User: The target is a bacterial gamma carbonic anhydrase family protein.

Target sequence: MLLSHVGRSPRIEPSAYVAPTATVCGDVVIGAKCRIMHGASIVAEGGQIEIGECCIIMENAVVRSTGRHSTRIGSHCLVGPNAHLVGCVVEDEVFIATGAAIFHGARRR

Starting minibinder sequence: GPERALRVLERVLEAVEALDPRRRVHKRLERRGDRLVLDVDVRGPERRARGRFPVDQPENVRLFARFLQRVFEVEVEEN

The two are predicted to dock like this:
Amino acid sequence: MLLSHVGRSPRIEPSAYVAPTATVCGDVVIGAKCRIMHGASIVAEGGQIEIGECCIIMENAVVRSTGRHSTRIGSHCLVGPNAHLVGCVVEDEVFIATGAAIFHGARRR
Amino acid sequence: GPERALRVLERVLEAVEALDPRRRVHKRLERRGDRLVLDVDVRGPERRARGRFPVDQPENVRLFARFLQRVFEVEVEEN
């Protein structure tokens, strides 16, 4: 389900897969060949969320940005099921384990 | 259990390294308190894959093995 927030809408490359039960809301950029899986929630409440190419955002993972803390996820990353990423930076080619929690000011490499 | 998942991961790492001599596998197993944490960094000329996670949940080990297979386009049996 794709949603606008404060006049900003997701920009999703055509080759990306977004599951019917996933939510993508606000200023969110999703790169080519990404897979946004069932129940995942990608919400730019403030700031921006950028996701590079060839990433998998797994089931029920939560990716958020706030007014002070944009979230960046590089290319070729896997974000495990039920992970919570809020206002953080994940560099390219990184695996985030099931249920991991990473918050503002953190960088995962 | 975790032993089976680790053997599958080991076979994936071997396959990744064997298929291209420019690839380098760096892995380290560390004890952090009561948990055993695996830190893996696999580098090739065009792609890399990095992960750091506890290995006491075999599901994470299996998921990382699949991540490697996707990134480096290798197939290994996961029975």
């Amino acid at each position: 389900m794709l949603l606008s927030h404060v006049g900003r809408s997701p920009r999703i490359e055509p080759s990306a897969y977004v599951a019917p039960t996933a939510t993508v809301c606000g200023d969110v950029v999703i790169g080519a060949k990404c897979r946004i899986m069932h129940g995942a929630s990608i919400v730019a409440e403030g700031g921006q969320i950028e996701i590079g190419e060839c990433c998998i955002i797994m089931e029920n993972a939560v990716v958020r940005s706030t007014g002070r803390h944009s979230t960046r996820i590089g290319s070729h990353c896997l974000v495990g099921p039920n992970a919570h990423l809020v206002g953080c930076v994940v560099e390219d080619e990184v695996f985030i384990a099931t249920g991991a929690a990473i918050f503002h000011g953190a960088r995962r490499r | 259990g975790p032993e089976r998942a680790l053997r599958v991961l080991e076979r994936v790492l071997e396959a990744v390294e064997a298929l291209d001599p420019r690839r380098r596998v760096h892995k380290r197993l560390e004890r952090r308190g009561d948990r055993l944490v695996l830190d893996v960094d696999v580098r090739g000329p065009e792609r890399r894959a990095r992960g750091r996670f506890p290995v006491d949940q075999p599901e994470n080990v299996r998921l990382f093995a699949r991540f490697l297979q996707r990134v480096f386009e290798v197939e290994v049996e996961e029975n």

Reply: All structures and binding effects discussed here are predicted by computation, not measured in a laboratory.

User: What does Leu63→Asn do? This leucine, in the binder's second helix, rests against the target's Met58, Leu78 and Phe95.

Reply: Predicted affinity rises, and the variant becomes the parent sequence. Asn63 still touches Met58 and Phe95 but no longer reaches Leu78. A polar amide may suit a partly exposed spot, though the contacts do not explain the gain.

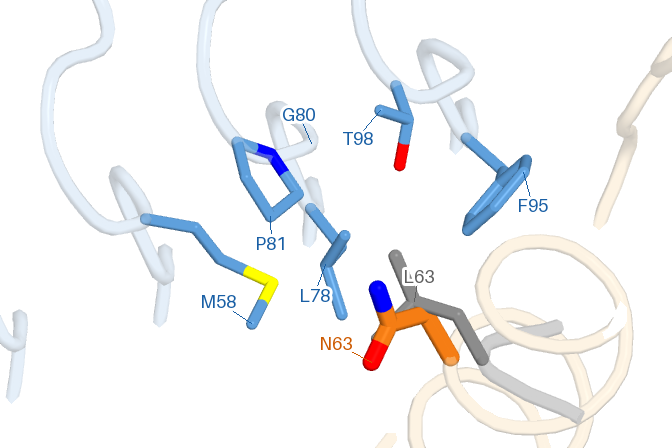
Leu63→Asn near the target's Met58, Leu78 and Phe95, with the old side chain gray, the new one orange and target residues blue. Only one of the repeated predictions is pictured each time, with dashes for its possible hydrogen bonds; the text goes by what most predictions agree on, which may be fewer bonds.

User: Further along that helix, Arg70 lies against the target's Ile56. How does Arg70→Phe fare?

Reply: It is far inferior by the score. Phe70 touches the target's Arg35, Cys54 and Ile56, and the binder's Phe67 picks up the target's His76, but binder Arg50 loses its hydrogen bond to the target's Asp92 backbone. The site probably suits a flexible side chain with a polar tip better than a rigid ring.

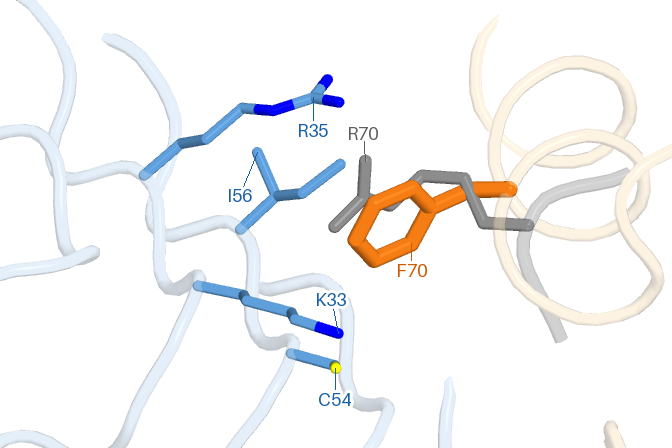
Arg70→Phe beside the target's Arg35, Cys54 and Ile56.

User: And Arg22→Asp/Arg70→Phe? Arg22 sits in a binder loop with no lasting target contact, while Arg70 touches the target's Ile56.

Reply: The predicted effect is strongly negative. Asp22 stays off the interface, and Phe70 again meets the target's Arg35, Cys54 and Ile56. The phenylalanine is the likely cause, since it does similar damage alone.

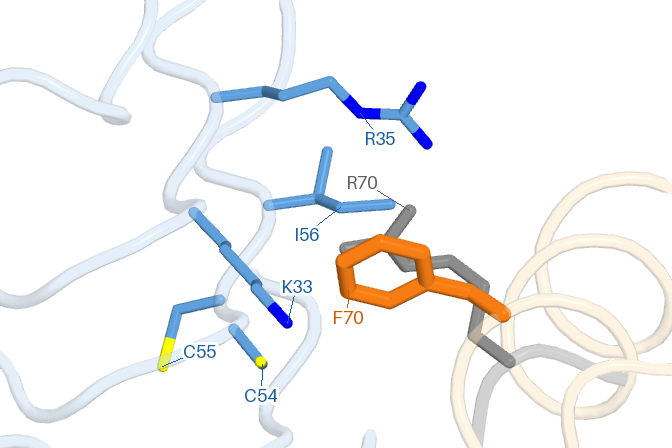
Arg70→Phe in the Arg22→Asp/Arg70→Phe variant, near the target's Arg35, Cys54 and Ile56.

User: What about Asn60→Asp/Arg70→Phe? Besides Arg70's contact with the target's Ile56, this involves second-helix Asn60, which hydrogen-bonds to the backbone and side chain of the target's Thr98.

Reply: Predicted affinity falls steeply. Asp60 keeps both bonds and also touches the target's Ala97, Phe70 lies on Cys54 and Ile56, and the binder's Arg48 comes against the target's Glu93. Phe70 could account for the drop, so this variant says little about Asp60 itself.

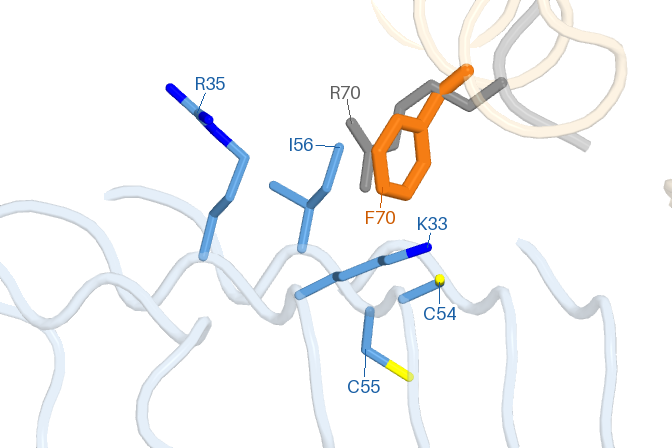
Arg70→Phe in the Asn60→Asp/Arg70→Phe variant, near the target's Cys54 and Ile56.

User: Phe53, on the binder's third strand, leans on the target's Phe95. What happens with Phe53→His?

Reply: That is predicted to be very harmful. His53 still touches Phe95, but the binder's Arg50 loses its hydrogen bonds to the backbones of the target's Asp92 and Glu93. A smaller, more polar ring probably makes a poorer partner for Phe95 and lets the strand shift.

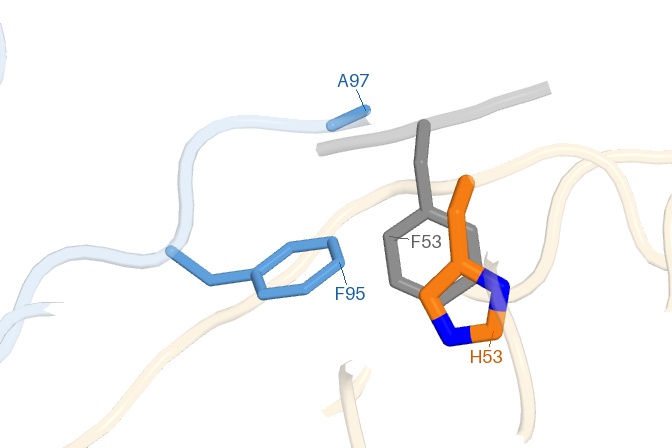
Phe53→His next to the target's Phe95 and Ala97.

User: On the same strand, how about Arg48→Gln/Arg50→Met? Arg48 only grazes the target's Glu93. Arg50 pairs backbone to backbone with the target's Glu93 and Phe95, bonds to the Asp92 backbone and rests on Arg109.

Reply: The variant is inferior by the score. Gln48 grazes Glu93 too, while Met50 keeps only the Arg109 contact. The binder's Arg47 also loses its contact and hydrogen bond with the target's His76. Removing two positive charges beside an acidic stretch may loosen the strand pairing, but neither substitution can be blamed individually.

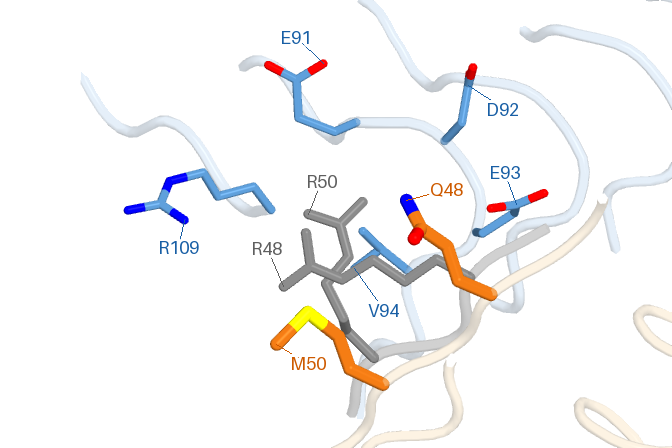
Arg48→Gln/Arg50→Met near the target's Glu91, Asp92, Glu93 and Arg109.

User: Phe67, in the binder's second helix, nestles among the target's Cys77, Leu78, Glu93, Val94 and Phe95. What does Phe67→Leu give?

Reply: A large fall in predicted affinity. The binder cannot be placed on the target with confidence, so there are no reliable new contacts to describe. Leucine is hydrophobic too, which suggests this patch needs the size and flat face of the ring.

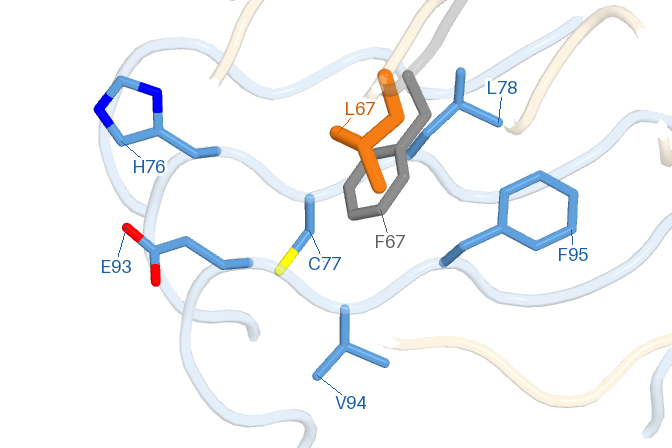
Phe67→Leu among the target's Cys77, Leu78, Glu93, Val94 and Phe95.

User: What does Arg22→Asp do alone, given that this binder loop residue has no persistent target contact?

Reply: It is predicted to be harmless, ranking about level with the parent sequence, which stays in place. Asp22 makes no lasting contact either, although the binder's Arg47 loses its hydrogen bond to the target's His76. The charge at position 22 seems to matter little, presumably because it is away from the interface.

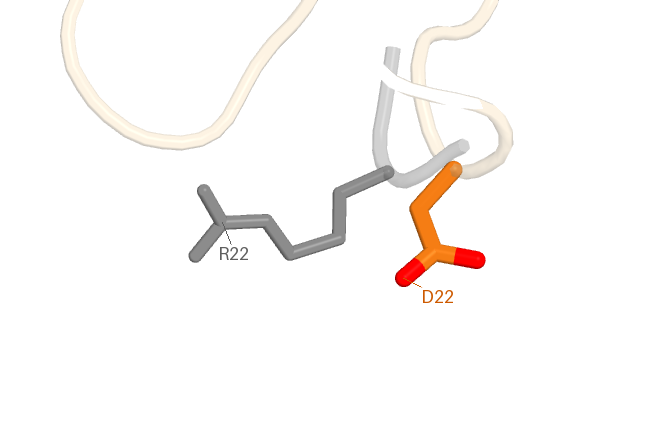
Arg22→Asp, with no target residue near enough to be drawn.

User: Consider Phe53→Tyr/Phe67→Gln. Both original rings touch the target's Phe95, and Phe67 also meets Cys77, Leu78, Glu93 and Val94.

Reply: The pair is far inferior by the score, and no dependable binding arrangement emerges. Putting a polar glutamine into a largely hydrophobic patch is a plausible cause, given the leucine result there. Tyrosine's own effect cannot be separated out.

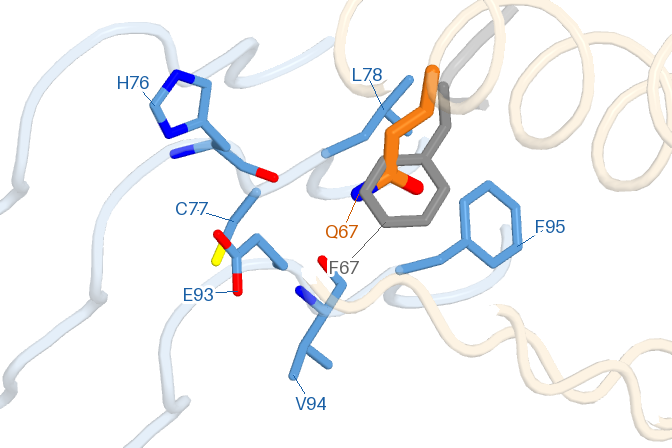
Phe67→Gln in the Phe53→Tyr/Phe67→Gln variant, overlaid on the parent sequence's pose near the target's Leu78, Val94 and Phe95.

User: Phe64, in the binder's second helix, also touches the target's Phe95. What is the outcome of Phe64→Val?

Reply: Its predicted effect is sharply negative. Val64 still reaches Phe95, and the binder's Ala49 now does too. However, binder Asn63 loses the target's Phe95, Phe67 loses Glu93, and Arg50 loses its bond to the Asp92 backbone. The large ring probably braces its neighbors in a way that a small, branched residue cannot.

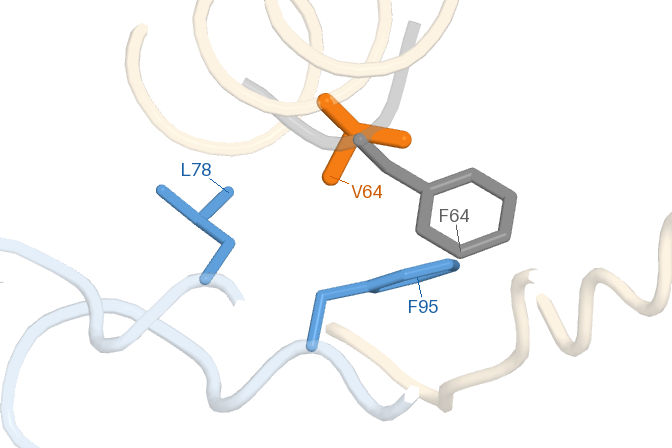
Phe64→Val near the target's Leu78 and Phe95.

User: Glu46, in a binder loop, just brushes the target's Glu93. How does Glu46→Phe compare?

Reply: Predicted affinity is essentially unchanged, and the parent sequence is retained. Phe46 finds no regular partner on the target. The position appears too peripheral for removing a negative charge or adding a ring to count.

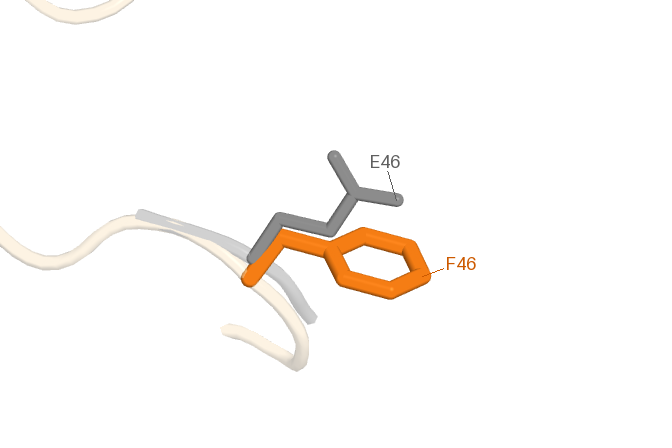
Glu46→Phe, with no target residue within drawing range.

User: What about Phe67→Ser, replacing the binder ring that contacts the target's Cys77, Leu78, Glu93, Val94 and Phe95?

Reply: It is predicted to be severely harmful, and the binder's position again becomes uncertain. Small, polar serine would leave most of that patch uncovered. Together with leucine and glutamine, it points to a need for a large aromatic side chain here.

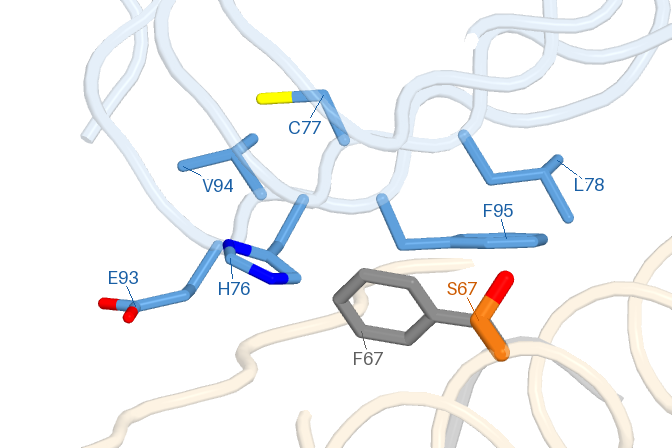
Phe67→Ser superimposed on the parent sequence's pose, near the target's Cys77, Leu78, Val94 and Phe95.

User: Leu6 and Glu14 are in the binder's first helix, and neither has a consistent target contact. What does Leu6→Met/Glu14→Arg do?

Reply: This variant is superior by the score and becomes the parent sequence, carrying Asn63 along. Neither Met6 nor Arg14 engages the target, so direct contacts do not explain the result. An effect on the binder's fold or overall charge is possible, and the credit belongs to the pair.

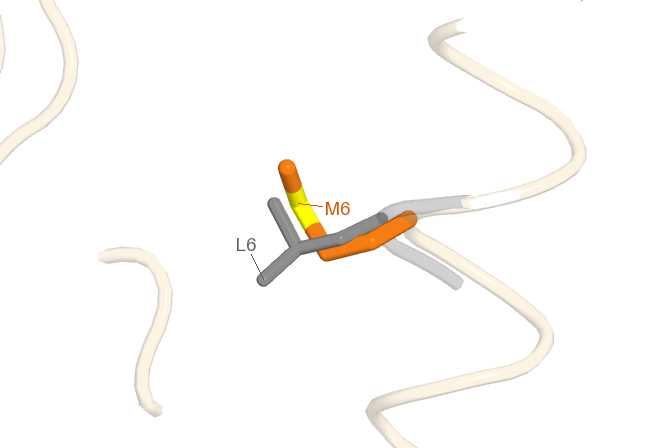
Leu6→Met in the Leu6→Met/Glu14→Arg variant, with no target residue close enough to show.

User: In this parent sequence, Arg70 touches the target's Ile56 and hydrogen-bonds to the Cys54 backbone. How does Arg70→Phe fare here?

Reply: Predicted affinity drops a long way. Phe70 contacts the target's Arg35, Cys54 and Ile56, but its side chain cannot donate that hydrogen bond. The binder's Arg47 and Phe67 also lose the target's Glu93, and binder Glu59 loses its bond to the target's Thr98. The ring seems to unsettle the wider interface.

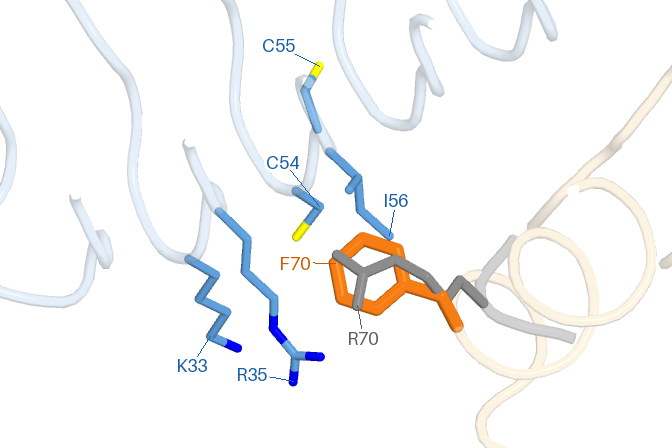
Arg70→Phe in the updated parent sequence, beside the target's Arg35, Cys54 and Ile56.

User: And Asn60→Asp by itself, where the binder's asparagine bonds to the backbone and side chain of the target's Thr98?

Reply: The predicted effect is negative. Asp60 preserves those bonds and adds the target's Ala97, and binder Arg70 gains a bond to the target's Lys33 backbone. But the binder's Glu59 loses both its hydrogen bond and its packing with Thr98. Two adjacent negative charges may repel each other, making the neutral amide a better fit.

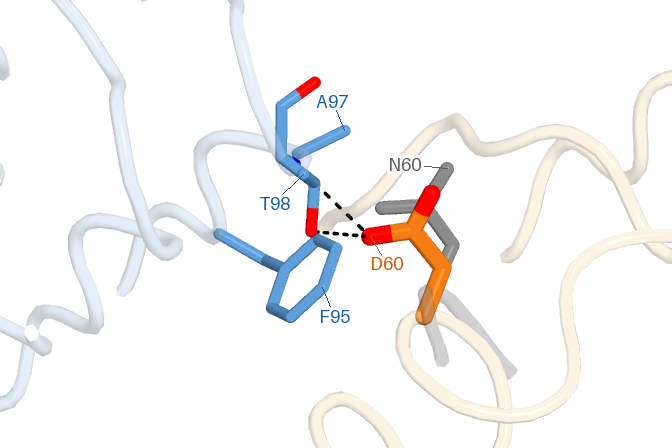
Asn60→Asp near the target's Phe95, Ala97 and Thr98.

User: What follows from Phe64→Leu/Arg66→Tyr in the second helix? Phe64 rests on the target's Phe95, and Arg66 only skims Met58.

Reply: By the score, it is far inferior. Leu64 keeps Phe95 and Tyr66 meets the target's Ile56. The binder's Phe53 and Asn60 gain the target's Ala97, and Phe67 gains His76. Meanwhile, binder Arg47 loses the target's Glu93, Glu59 loses packing with Thr98, and Arg70 loses its Cys54 bond. Shrinking position 64 may be responsible, as with valine, but Tyr66 could contribute.

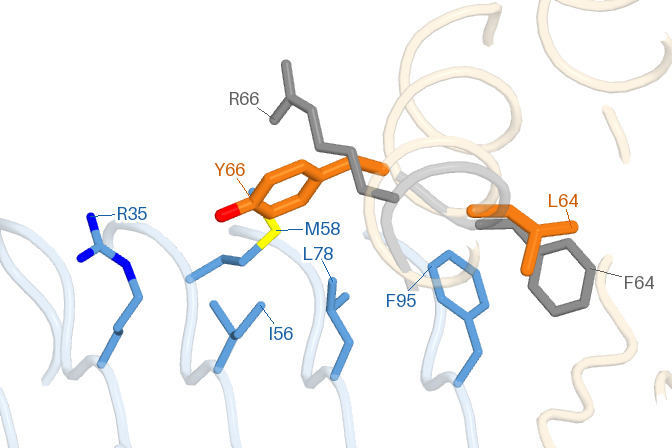
Phe64→Leu/Arg66→Tyr near the target's Ile56, Met58 and Phe95.

User: Binder Arg50 pairs with the backbone of the target's Glu93 and Phe95 and lies against Arg109. What does Arg50→Asp do?

Reply: Predicted affinity falls heavily. Asp50 holds no lasting target contact, and the binder's Glu59 also lets go of the target's Thr98. Aspartate is short, favors strands poorly and brings negative charge near the target's Glu91 and Glu93, any of which could disrupt the pairing.

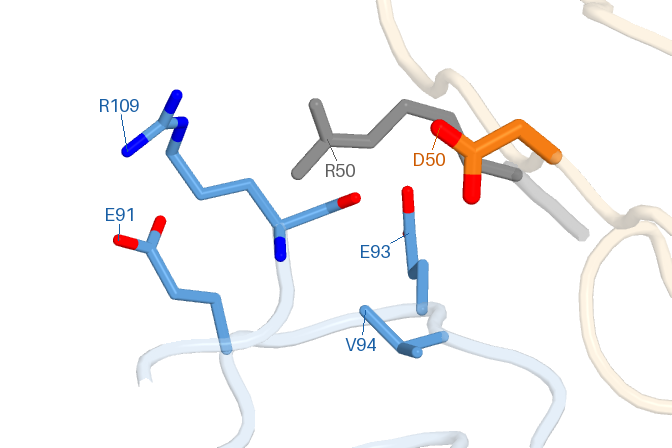
Arg50→Asp near the target's Glu91, Glu93, Val94 and Arg109.

User: Which design comes out best, and what does this target want from a binder?

Reply: The best carries Leu6→Met/Glu14→Arg/Leu63→Asn. It is superior to the starting design by the score, and its interface is predicted with confidence.

Final sequence: GPERAMRVLERVLRAVEALDPRRRVHKRLERRGDRLVLDVDVRGPERRARGRFPVDQPENVRNFARFLQRVFEVEVEEN

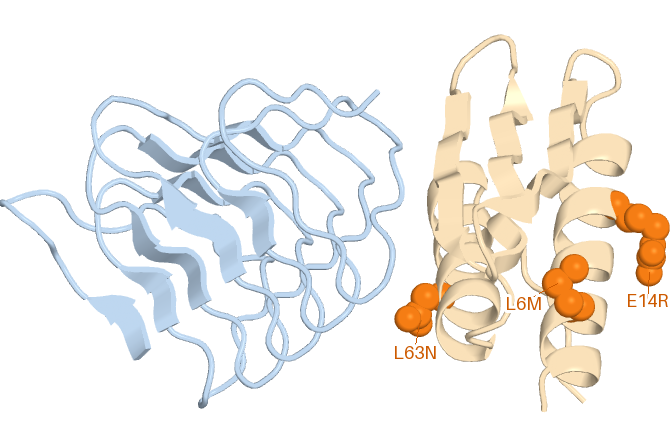
The final complex, with the target pale blue, the binder pale orange and side chains that differ from the start as orange spheres.

The predictions favor an aromatic cluster around the target's Phe95, made of the binder's Phe53, Phe64 and Phe67. Phe67 also covers the target's Cys77, Leu78, Glu93 and Val94, and it appears the most important, since every variant replacing it leaves the binding arrangement uncertain.

Around that core, they favor polar side chains. The binder's Arg50 supports strand pairing with the target's Glu93 and Phe95, and Arg70 reaches the target's Ile56 and Cys54 backbone. Neutral Asn60 holds the target's Thr98 together with binder Glu59, while asparagine is preferred to leucine at binder position 63. Away from the interface, Met6 and Arg14 are favored as a pair, and binder positions 22 and 46 tolerate the substitutions tried.

The predictions argue against smaller or more polar replacements for the core phenylalanines, aspartate at binder positions 50 or 60, and phenylalanine at 70, even where such a substitution adds contacts.